# Fitting a nanobody to the helical face of SigK

Let's begin with the surface our binder covers. It lies near the amino terminus of the ECF RNA polymerase sigma factor SigK and is mostly helical, with leucines and an isoleucine set among polar and acidic side chains. The binder is a nanobody, numbered sequentially along its chain rather than by an antibody scheme.

Here is the target: MSEAIEHSEKLLVSELKNGNEKAFRQLFDLYYQDIYGYSVSLLKSKEAAEENVQDVFMKVWQHRENLNLEQSFKAYIFTIARNQAFNCLNKAANDILLKEEIFYESQKSHEYGDYLIREADCKKLRKQAMKQLPPKRKQIFKMSRKKGMSYEEISQELGISINTVRNQMSKALESMRVFFQVHDEII

And here is the starting nanobody: QVQLQESGGGLVQAGGSLRLSCAASGSTSRFVLMGWYRQAPGKQRELLASIYTLGVSVYADSVKDRFTISRDNAKNTVYLQINSLKPEDTAVYYCNSVLRLGRGNFADYWGQGTQVTVSS

The predicted pose of the binder on its target:
Amino acid sequence: MSEAIEHSEKLLVSELKNGNEKAFRQLFDLYYQDIYGYSVSLLKSKEAAEENVQDVFMKVWQHRENLNLEQSFKAYIFTIARNQAFNCLNKAANDILLKEEIFYESQKSHEYGDYLIREADCKKLRKQAMKQLPPKRKQIFKMSRKKGMSYEEISQELGISINTVRNQMSKALESMRVFFQVHDEII
Amino acid sequence: QVQLQESGGGLVQAGGSLRLSCAASGSTSRFVLMGWYRQAPGKQRELLASIYTLGVSVYADSVKDRFTISRDNAKNTVYLQINSLKPEDTAVYYCNSVLRLGRGNFADYWGQGTQVTVSS
């Protein structure tokens, strides 16, 4: 436990609030690895995590004048990281969900402010999730979710039983749920 | 084993100056933060100034215009130039250094302190 970090950081965050770019770079340097590790644990993708970290610190800079010096800066940036990761996961899940399917926690992320996630970051997350599926399962999943085909239509087009289609979709959704599942590691 | 050794304290007349030094040994990693605190009798220890790895310095408002912190990373040494000294500056001055242990964890190390006495 470092008392010195807490005391010194309050003063450093005050400099950041006043627009000091060197203070910003120092806080980035101090916390980059922590936010990256947290983002990987939530997003299961190094590429998505890298972009999440950049977005966290961009938001910190953009909203620096509203920083509350009486609250933990560390807790603040981890909250932004979590909210943005949840928003990405929610967007990705909505793109590939069945009607009764993946249960999601997105309502909590609305409490922590603006999470304008860049669409390119979410596209990368969706691509990584799709890479986890075996080729036949991926094909069926795309036919259902991207092309909007019913299970009956897929069964007819591929020449397989409707039960096989349902089984493959069930396994695809399970794989997506596991991929998008997050750890609740709160600072 | 990390050890911090302060030097440069002593007796000085009001309006005078001192330069405090603190050499850190026993670490192969660079300290993420080095700083100076002081404690007067019967009072709590207070932060005066800190300096980060990238050279960014922060100061308590009470000393901002009179004290200057600097750091020599090659020597693992931190300095505090204290100018325009007042009797109220009389205290034991402590060096602090911080290492990162891992994700979100830090370790503090403290020197033994050096006495600064400002006479009127």
């Amino acid at each position: 436990m470092s008392e010195a970090i807490e005391h010194s950081e309050k003063l450093l965050v005050s400099e950041l609030k006043n627009g000091n770019e060197k203070a910003f770079r120092q806080l980035f340097d101090l916390y980059y690895q922590d936010i990256y590790g947290y983002s990987v644990s939530l997003l299961k993708s190094k590429e998505a995590a890298e972009e999440n970290v950049q977005d966290v610190f961009m938001k910190v800079w953009q909203h620096r004048e509203n920083l509350n010096l009486e609250q933990s800066f560390k807790a603040y940036i981890f909250t932004i990281a979590r909210n943005q990761a949840f928003n990405c996961l929610n967007k990705a899940a909505n793109d590939i969900l069945l009607k009764e399917e993946i249960f999601y926690e997105s309502q909590k992320s609305h409490e922590y402010g603006d999470y304008l996630i860049r669409e390119a970051d979410c596209k990368k997350l969706r691509k990584q999730a799709m890479k986890q599926l075996p080729p036949k399962r991926k094909q069926i999943f795309k036919m259902s979710r991207k092309k909007g085909m019913s299970y009956e239509e897929i069964s007819q087009e591929l020449g397989i039983s409707i039960n096989t289609v349902r089984n493959q979709m069930s396994k695809a959704l399970e794989s997506m749920r596991v991929f998008f599942q997050v750890h609740d590691e709160i600072i | 084993q990390v050890q911090l050794q302060e030097s440069g304290g002593g007796l000085v007349q009001a309006g005078g100056s001192l330069r405090l030094s603190c050499a850190a040994s026993g670490s192969t990693s660079r300290f993420v933060l080095m700083g100076w605190y002081r404690q007067a009798p019967g009072k709590q220890r207070e932060l005066l100034a800190s300096i980060y790895t990238l050279g960014v310095s922060v100061y308590a408002d009470s000393v901002k215009d009179r004290f200057t912190i600097s750091r020599d990373n090659a020597k693992n040494t931190v300095y505090l130039q204290i100018n325009s000294l007042k009797p109220e500056d009389t205290a034991v001055y402590y060096c602090n250094s911080v290492l990162r242990l891992g994700r979100g964890n830090f370790a503090d190390y403290w020197g033994q302190g050096t006495q600064v006495t400002v006479s009127s």

At the outset, the nanobody's CDR1 loop meets target Ala4, Ile5 and Ser8. CDR2 covers target Leu11, Leu12 and Gln26, while CDR3 stretches from the target's Ser2 across Leu30 to Asp34.

Every structure here is computed, and so is every verdict on whether binding rises, falls or holds; nothing is measured. Each round mutates the best nanobody so far, which we'll call the template, and is compared with it.

## Round 1: L54S and F106Y

In CDR2, Leu54 rests against target Gln26 and Asp29, its backbone hydrogen bonding to Gln26. In CDR3, Phe106 touches target Ser2, Ile5 and Leu30. With L54S and F106Y, the nanobody is predicted to bind better, and this becomes our template.

Ser54 hydrogen bonds to target Gln26, and Tyr106 trades target Leu30 for Met1. Binder Leu47 and Tyr52 pick up target Leu11 and Leu30, respectively. Other contacts disappear, though, so the source of the gain is unclear.

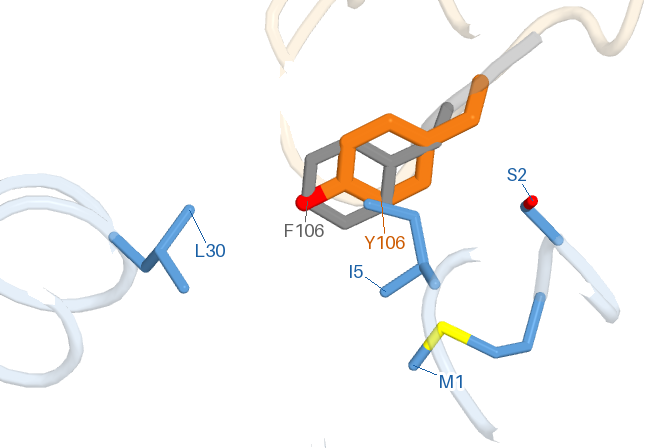
F106Y beside target Met1, Ser2, Ile5 and Leu30, with the old side chain gray, the new one orange and target residues blue. Here and below, any dashes link polar atoms that lie close in one sampled model; the text goes by what most predictions agree on, which may be fewer bonds.

## Round 2: Y52R, V56S and Y59P

All three mutations fall in CDR2. Tyr52 covers target Leu12, Gln26 and Leu30, Val56 touches Gln26, and Tyr59 just grazes Leu11. Predicted binding is far worse, and no reliable complex emerges. Putting a charge against leucines could be costly, but so could stiffening the backbone with proline.

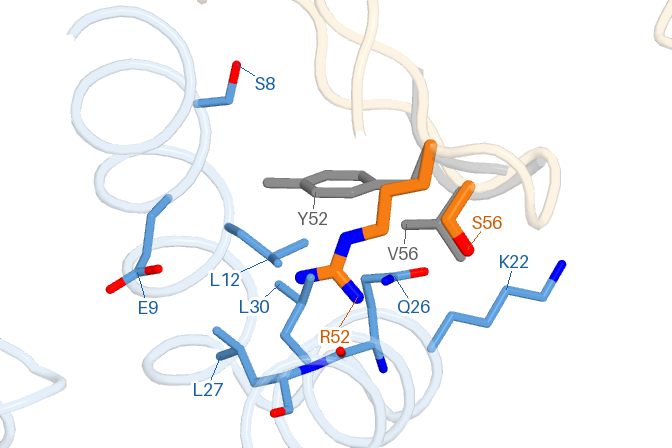
Y52R and V56S laid onto the template's pose, near target Leu12, Lys22, Gln26 and Leu30.

## Round 3: L33Y and R103N

Leu33 in CDR1 sits against target Ile5 and Ser8, while Arg103 in CDR3 has no lasting partner in this template. The variant is predicted to bind far worse, and its placement is uncertain. Since Arg103 has little contact to lose, tyrosine crowding the target helix is the likelier explanation.

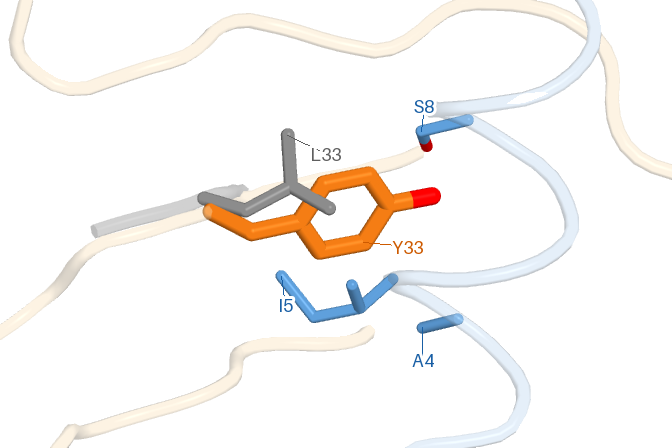
L33Y laid onto the template's pose, beside target Ala4, Ile5 and Ser8.

## Round 4: V32Y, Y52W and R103V

Val32 in CDR1 only brushes target Ile5 and Leu30. Tyr52 covers target Leu12, Gln26 and Leu30, and Arg103 remains unengaged. Together, these mutations are predicted to bind better, and we carry all three forward.

Tyr32 lies against target Ile5 and Leu30 and hydrogen bonds to Gln26, Asp29 and the Leu30 backbone. Trp52 keeps the old contacts, extends to target Ile5 and Ser8, and hydrogen bonds to Ser8. Val103 meets target Gln33 and Asp34. The larger aromatics plausibly cover greasy surface while satisfying its polar rim, though we cannot divide the credit.

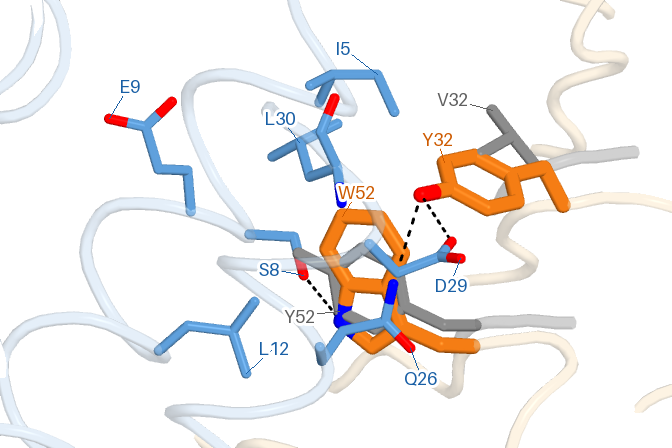
Y52W and V32Y among target Ile5, Ser8, Leu12, Gln26, Asp29 and Leu30.

## Round 5: Y32E and Y106N

Here we change Tyr32, with its ring on target Ile5 and Leu30 and its hydrogen bonds around Asp29, along with Tyr106, which touches target Ser2 and Ile5. The prediction is far worse binding.

Asn106 keeps the same neighbors, but Glu32 scarcely reaches target Gln26, and binder Arg100 loses its salt bridge to target Asp29. A carboxylate probably suits neither the greasy patch nor the nearby acid.

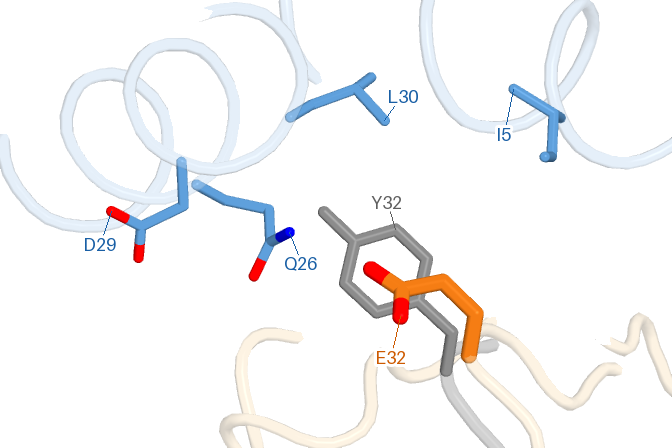
Y32E with target Ile5, Gln26, Asp29 and Leu30.

## Round 6: W52Y and S54T

Trp52 spans target Ile5, Ser8, Leu12, Gln26 and Leu30, and Ser54 hydrogen bonds to Gln26. These mutations look conservative. The result is predicted to bind far worse.

Thr54 preserves its hydrogen bond, but Tyr52 retains only target Leu12 and Gln26. Notice that binder Tyr32, though unchanged, loses its hydrogen bonds, which suggests that the two aromatic positions are coupled.

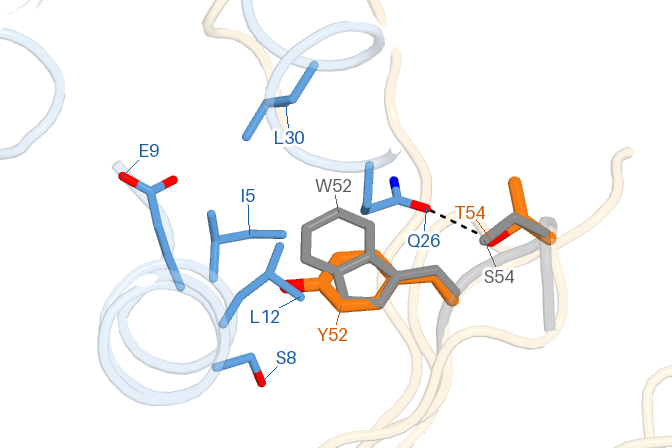
W52Y and S54T with target Ile5, Ser8, Leu12, Gln26 and Leu30.

## Round 7: Y32W, S50L and Y106R

Tyr32 bonds to target Gln26, Asp29 and Leu30; Ser50, in CDR2, hydrogen bonds to target Ser8; and Tyr106 lies over target Ser2 and Ile5. Computed binding comes out far worse, without a trustworthy pose. Each mutation removes a hydroxyl and changes the shape of a contacting residue, so any could be responsible.

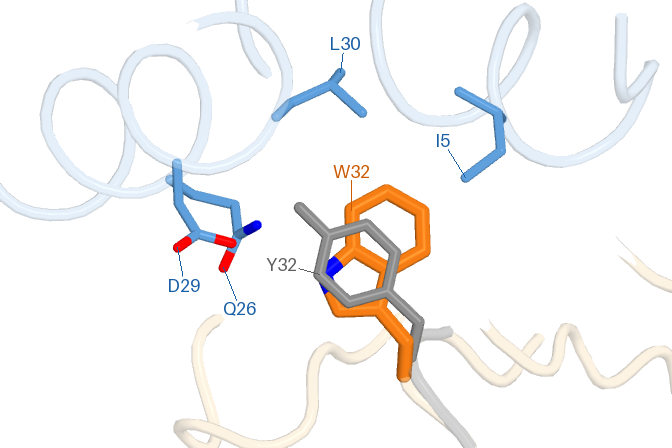
Y32W laid onto the template's pose, near target Ile5, Gln26, Asp29 and Leu30.

## Round 8: L33G and V58F

Leu33 nestles against target Ala4, Ile5 and Ser8, and Val58 against Leu11 and Leu12. One shrinks while the other grows. This nanobody is predicted to bind far worse and cannot be placed reliably. Glycine may leave a hollow, and phenylalanine may be too bulky for the leucine pair.

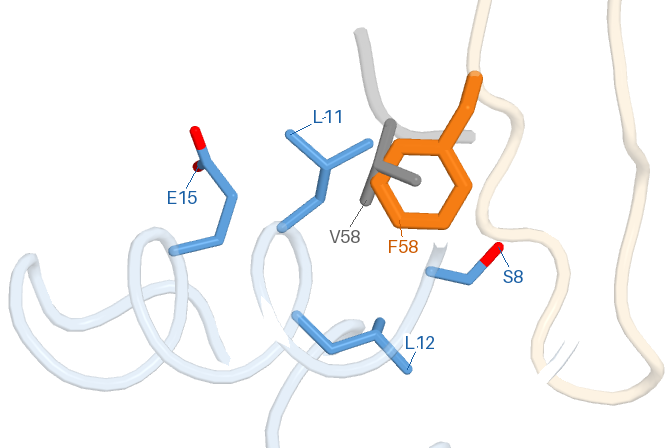
V58F with target Ser8, Leu11, Leu12 and Glu15.

## Round 9: S50H and W52F

Both Ser50 and Trp52 hydrogen bond to target Ser8, with the tryptophan also spreading from Ile5 to Leu30. This pair is predicted to bind about as well as the template, which we keep.

His50 maintains the bond to target Ser8 and adds contact with Ala4. Phe52 touches only target Ser8, Leu12 and Gln26, yet binder Tyr32 keeps its hydrogen bonds. Perhaps the larger histidine compensates for the smaller ring.

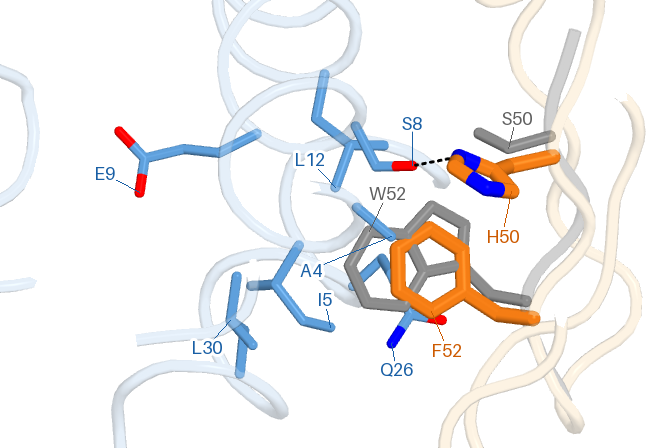
W52F and S50H with target Ala4, Ile5, Ser8, Leu12, Gln26 and Leu30.

## Round 10: L33H, Y59R and V103T

Leu33 contacts target Ala4, Ile5 and Ser8, Tyr59 skims Leu11, and Val103 leans on Gln33 and Asp34. With all three made more polar, far worse binding is predicted.

His33 hydrogen bonds to target Ser8, Arg59 stays marginal, and binder Arg100 gains a salt bridge to target Asp34. But Thr103 loses steady contact, and the hydrogen bonds of binder Tyr32 vanish. The new polar contacts apparently cannot make up for that.

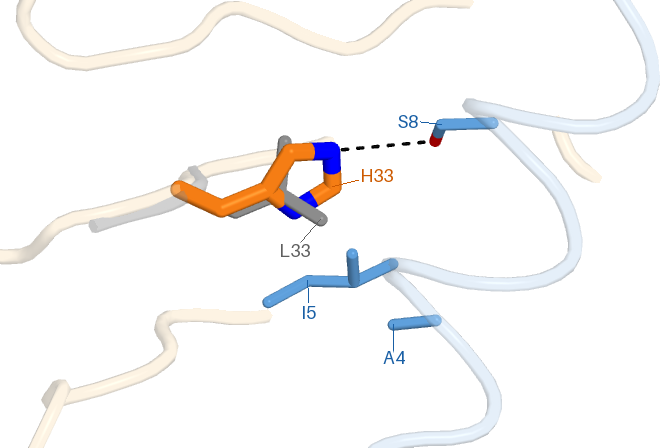
L33H beside target Ala4, Ile5 and Ser8, with the old binder laid onto the new pose.

## Round 11: L33R and S50L

Leu33 and Ser50 both meet target Ser8, the leucine also touching Ala4 and Ile5. The variant is predicted to bind far worse, with no dependable arrangement of the chains. Arginine may be too long and charged for this spot, and leucine cannot supply the serine's hydrogen bond.

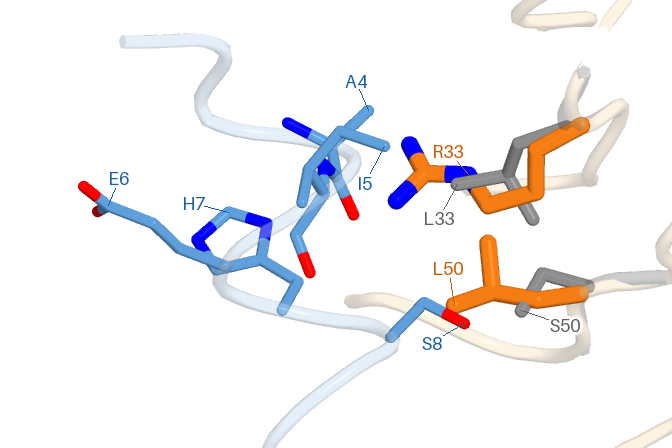
L33R and S50L laid onto the template's pose, near target Ala4, Ile5, His7 and Ser8.

## Round 12: W52T, V58L and V103K

Trp52 bridges target Ile5, Leu12 and Leu30, Val58 touches Leu11 and Leu12, and Val103 meets Gln33 and Asp34. Modelled binding is far worse, and the pose is unresolved. Lysine might suit the aspartate, but threonine probably leaves much of the tryptophan's footprint bare.

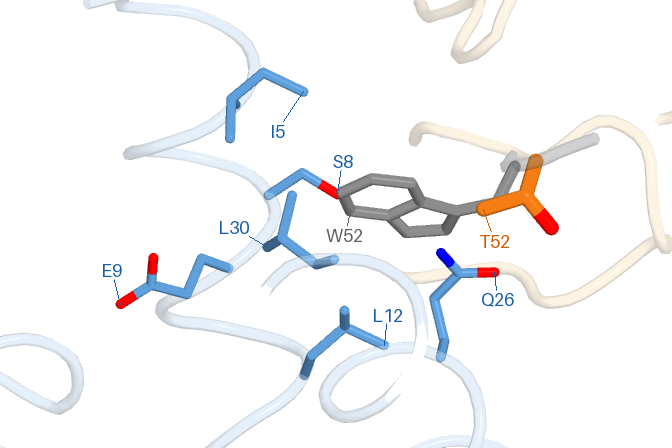
W52T laid onto the template's pose, among target Ile5, Ser8, Leu12, Gln26 and Leu30.

## Round 13: S50A and Y106V

Now we trim Ser50, the partner of target Ser8, and Tyr106, which covers target Ser2 and Ile5. The trimmed nanobody is predicted to bind far worse.

Ala50 hardly reaches target Ser8, Val106 lets go of Ile5, and binder Tyr32 again loses its hydrogen bonds. Weakened support on one side of the interface may unsettle the other.

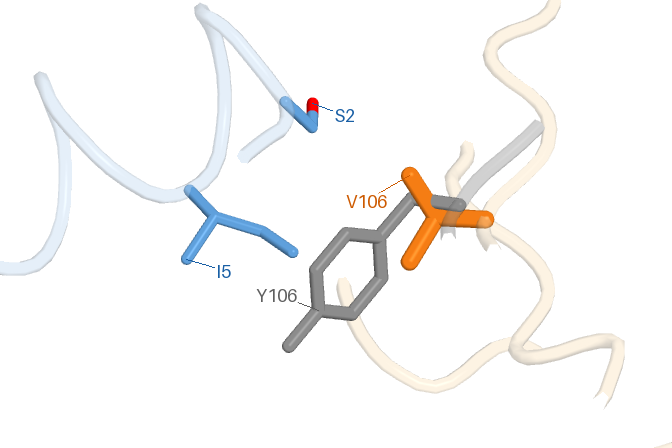
Y106V beside target Ser2 and Ile5, with the old binder laid onto the new pose.

## Round 14: L33I, V58I and Y59V

Leu33 lies on target Ala4, Ile5 and Ser8, Val58 on Leu11 and Leu12, and Tyr59 at the fringe of Leu11. All the replacements are hydrophobic. Predicted binding is far worse, with no convincing complex. Exact shape may matter here, or Tyr59 may support the nanobody's own structure; the contacts don't tell us.

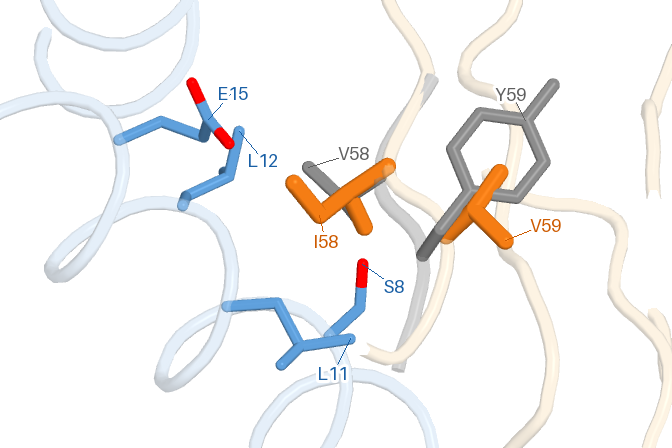
V58I and Y59V laid onto the template's pose, near target Ser8, Leu11, Leu12 and Glu15.

## Round 15: W52Y, V103L and Y106G

Trp52 reaches from target Ile5 and Ser8 to Leu30, Val103 touches Gln33 and Asp34, and Tyr106 covers Ser2 and Ile5. This combination is predicted to bind far worse.

Leu103 meets target Asp34 and Lys74, while Gly106 makes only glancing contact. As in round 6, Tyr52 retreats to target Leu12 and Gln26, and binder Tyr32 loses its hydrogen bonds. The repetition casts suspicion on W52Y, although it never appears alone.

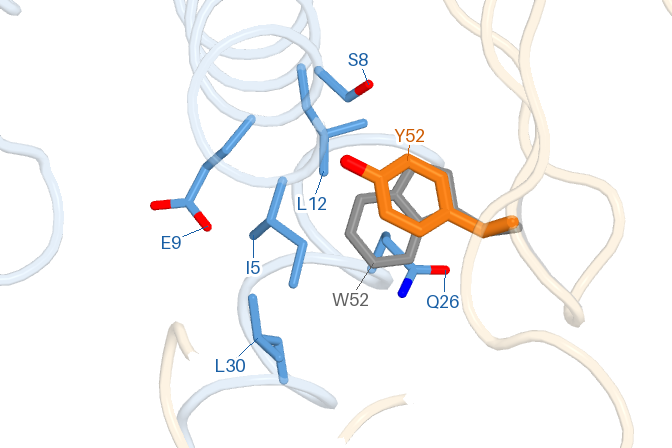
W52Y with target Ile5, Ser8, Leu12, Gln26 and Leu30.

## Round 16: Y32F, L33M and Y59V

Tyr32 hydrogen bonds to target Gln26, Asp29 and the Leu30 backbone, Leu33 touches Ala4, Ile5 and Ser8, and Tyr59 grazes Leu11. The calculation predicts far worse binding and settles on no clear pose. Losing the hydroxyl at position 32 is a plausible cause, but both other positions also change in round 14, with a similar result.

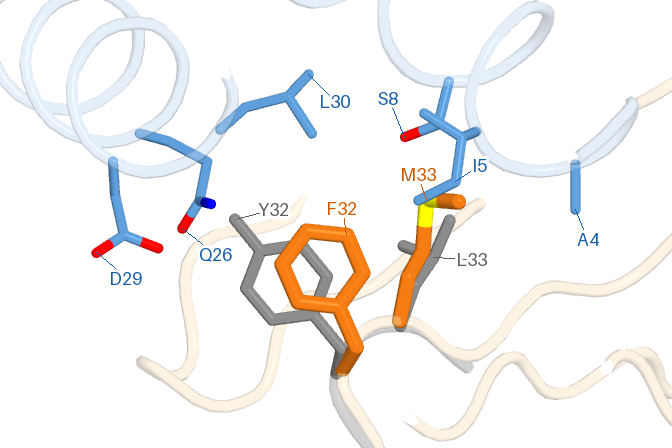
Y32F and L33M laid onto the template's pose, near target Ala4, Ile5, Ser8, Gln26, Asp29 and Leu30.

## Round 17: S54L and Y106F

Ser54 hydrogen bonds to target Gln26, and Tyr106 touches target Ser2 and Ile5. These mutations undo round 1. The nanobody is predicted to bind better, and it becomes the template.

Leu54 rests against target Gln26 and Asp29 while bonding to Gln26 through its backbone, and Phe106 regains target Leu30. Binder Val56 adds target Leu12, although binder Tyr37 loses target His7. The preferred pair has reversed, presumably because the round 4 mutations change its surroundings.

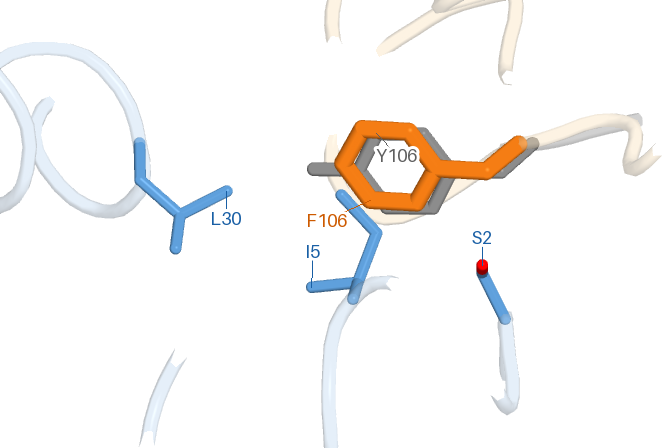
Y106F with target Ser2, Ile5 and Leu30.

## What this target wants

The round 17 design is our best overall. It differs from the start only by V32Y, Y52W and R103V, has a confidently modelled interface, and is predicted to bind far better.

Its sequence is: QVQLQESGGGLVQAGGSLRLSCAASGSTSRFYLMGWYRQAPGKQRELLASIWTLGVSVYADSVKDRFTISRDNAKNTVYLQINSLKPEDTAVYYCNSVLRLGVGNFADYWGQGTQVTVSS

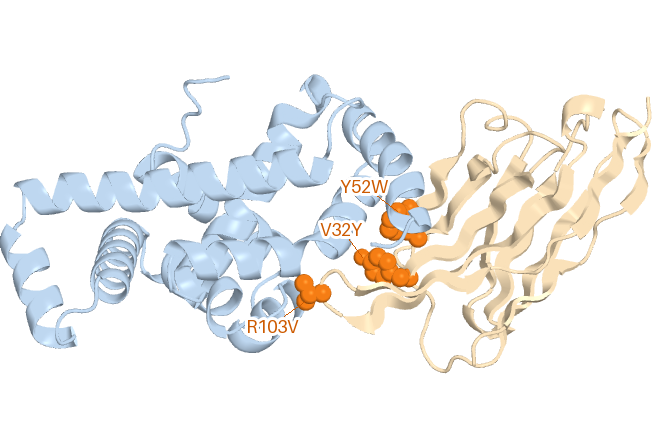
The whole final complex, with the target pale blue, the binder pale orange and side chains that differ from the start as orange spheres.

The predictions favor covering target Ile5, Leu12 and Leu30 with aromatic rings while hydrogen bonding to the polar residues around them. On the binder, that means tyrosine at 32, reaching target Gln26 and Asp29, and tryptophan at 52, reaching target Ser8. Position 50 favors a hydrogen-bonding partner for that same serine, and His50 with Phe52 is a comparable alternative.

Around this core, the models prefer the binder's Leu33 against target Ala4 and Ile5, a compact Val58 against target Leu11 and Leu12, and Val103 beside target Gln33 and Asp34. With Tyr32 and Trp52 present, they favor Leu54 together with Phe106. At the edges, binder Arg100 and Lys64 form salt bridges with target Asp29 and Glu15, though neither is tested by mutation.

The predictions argue against charges at binder positions 32, 33 and 52, small side chains at 106, and even conservative swaps at 33 and 58. Because mutations always arrive in groups, these are inferences about individual positions. Above all, the predictions disfavor combinations that break Tyr32's hydrogen bonds, even from a distance.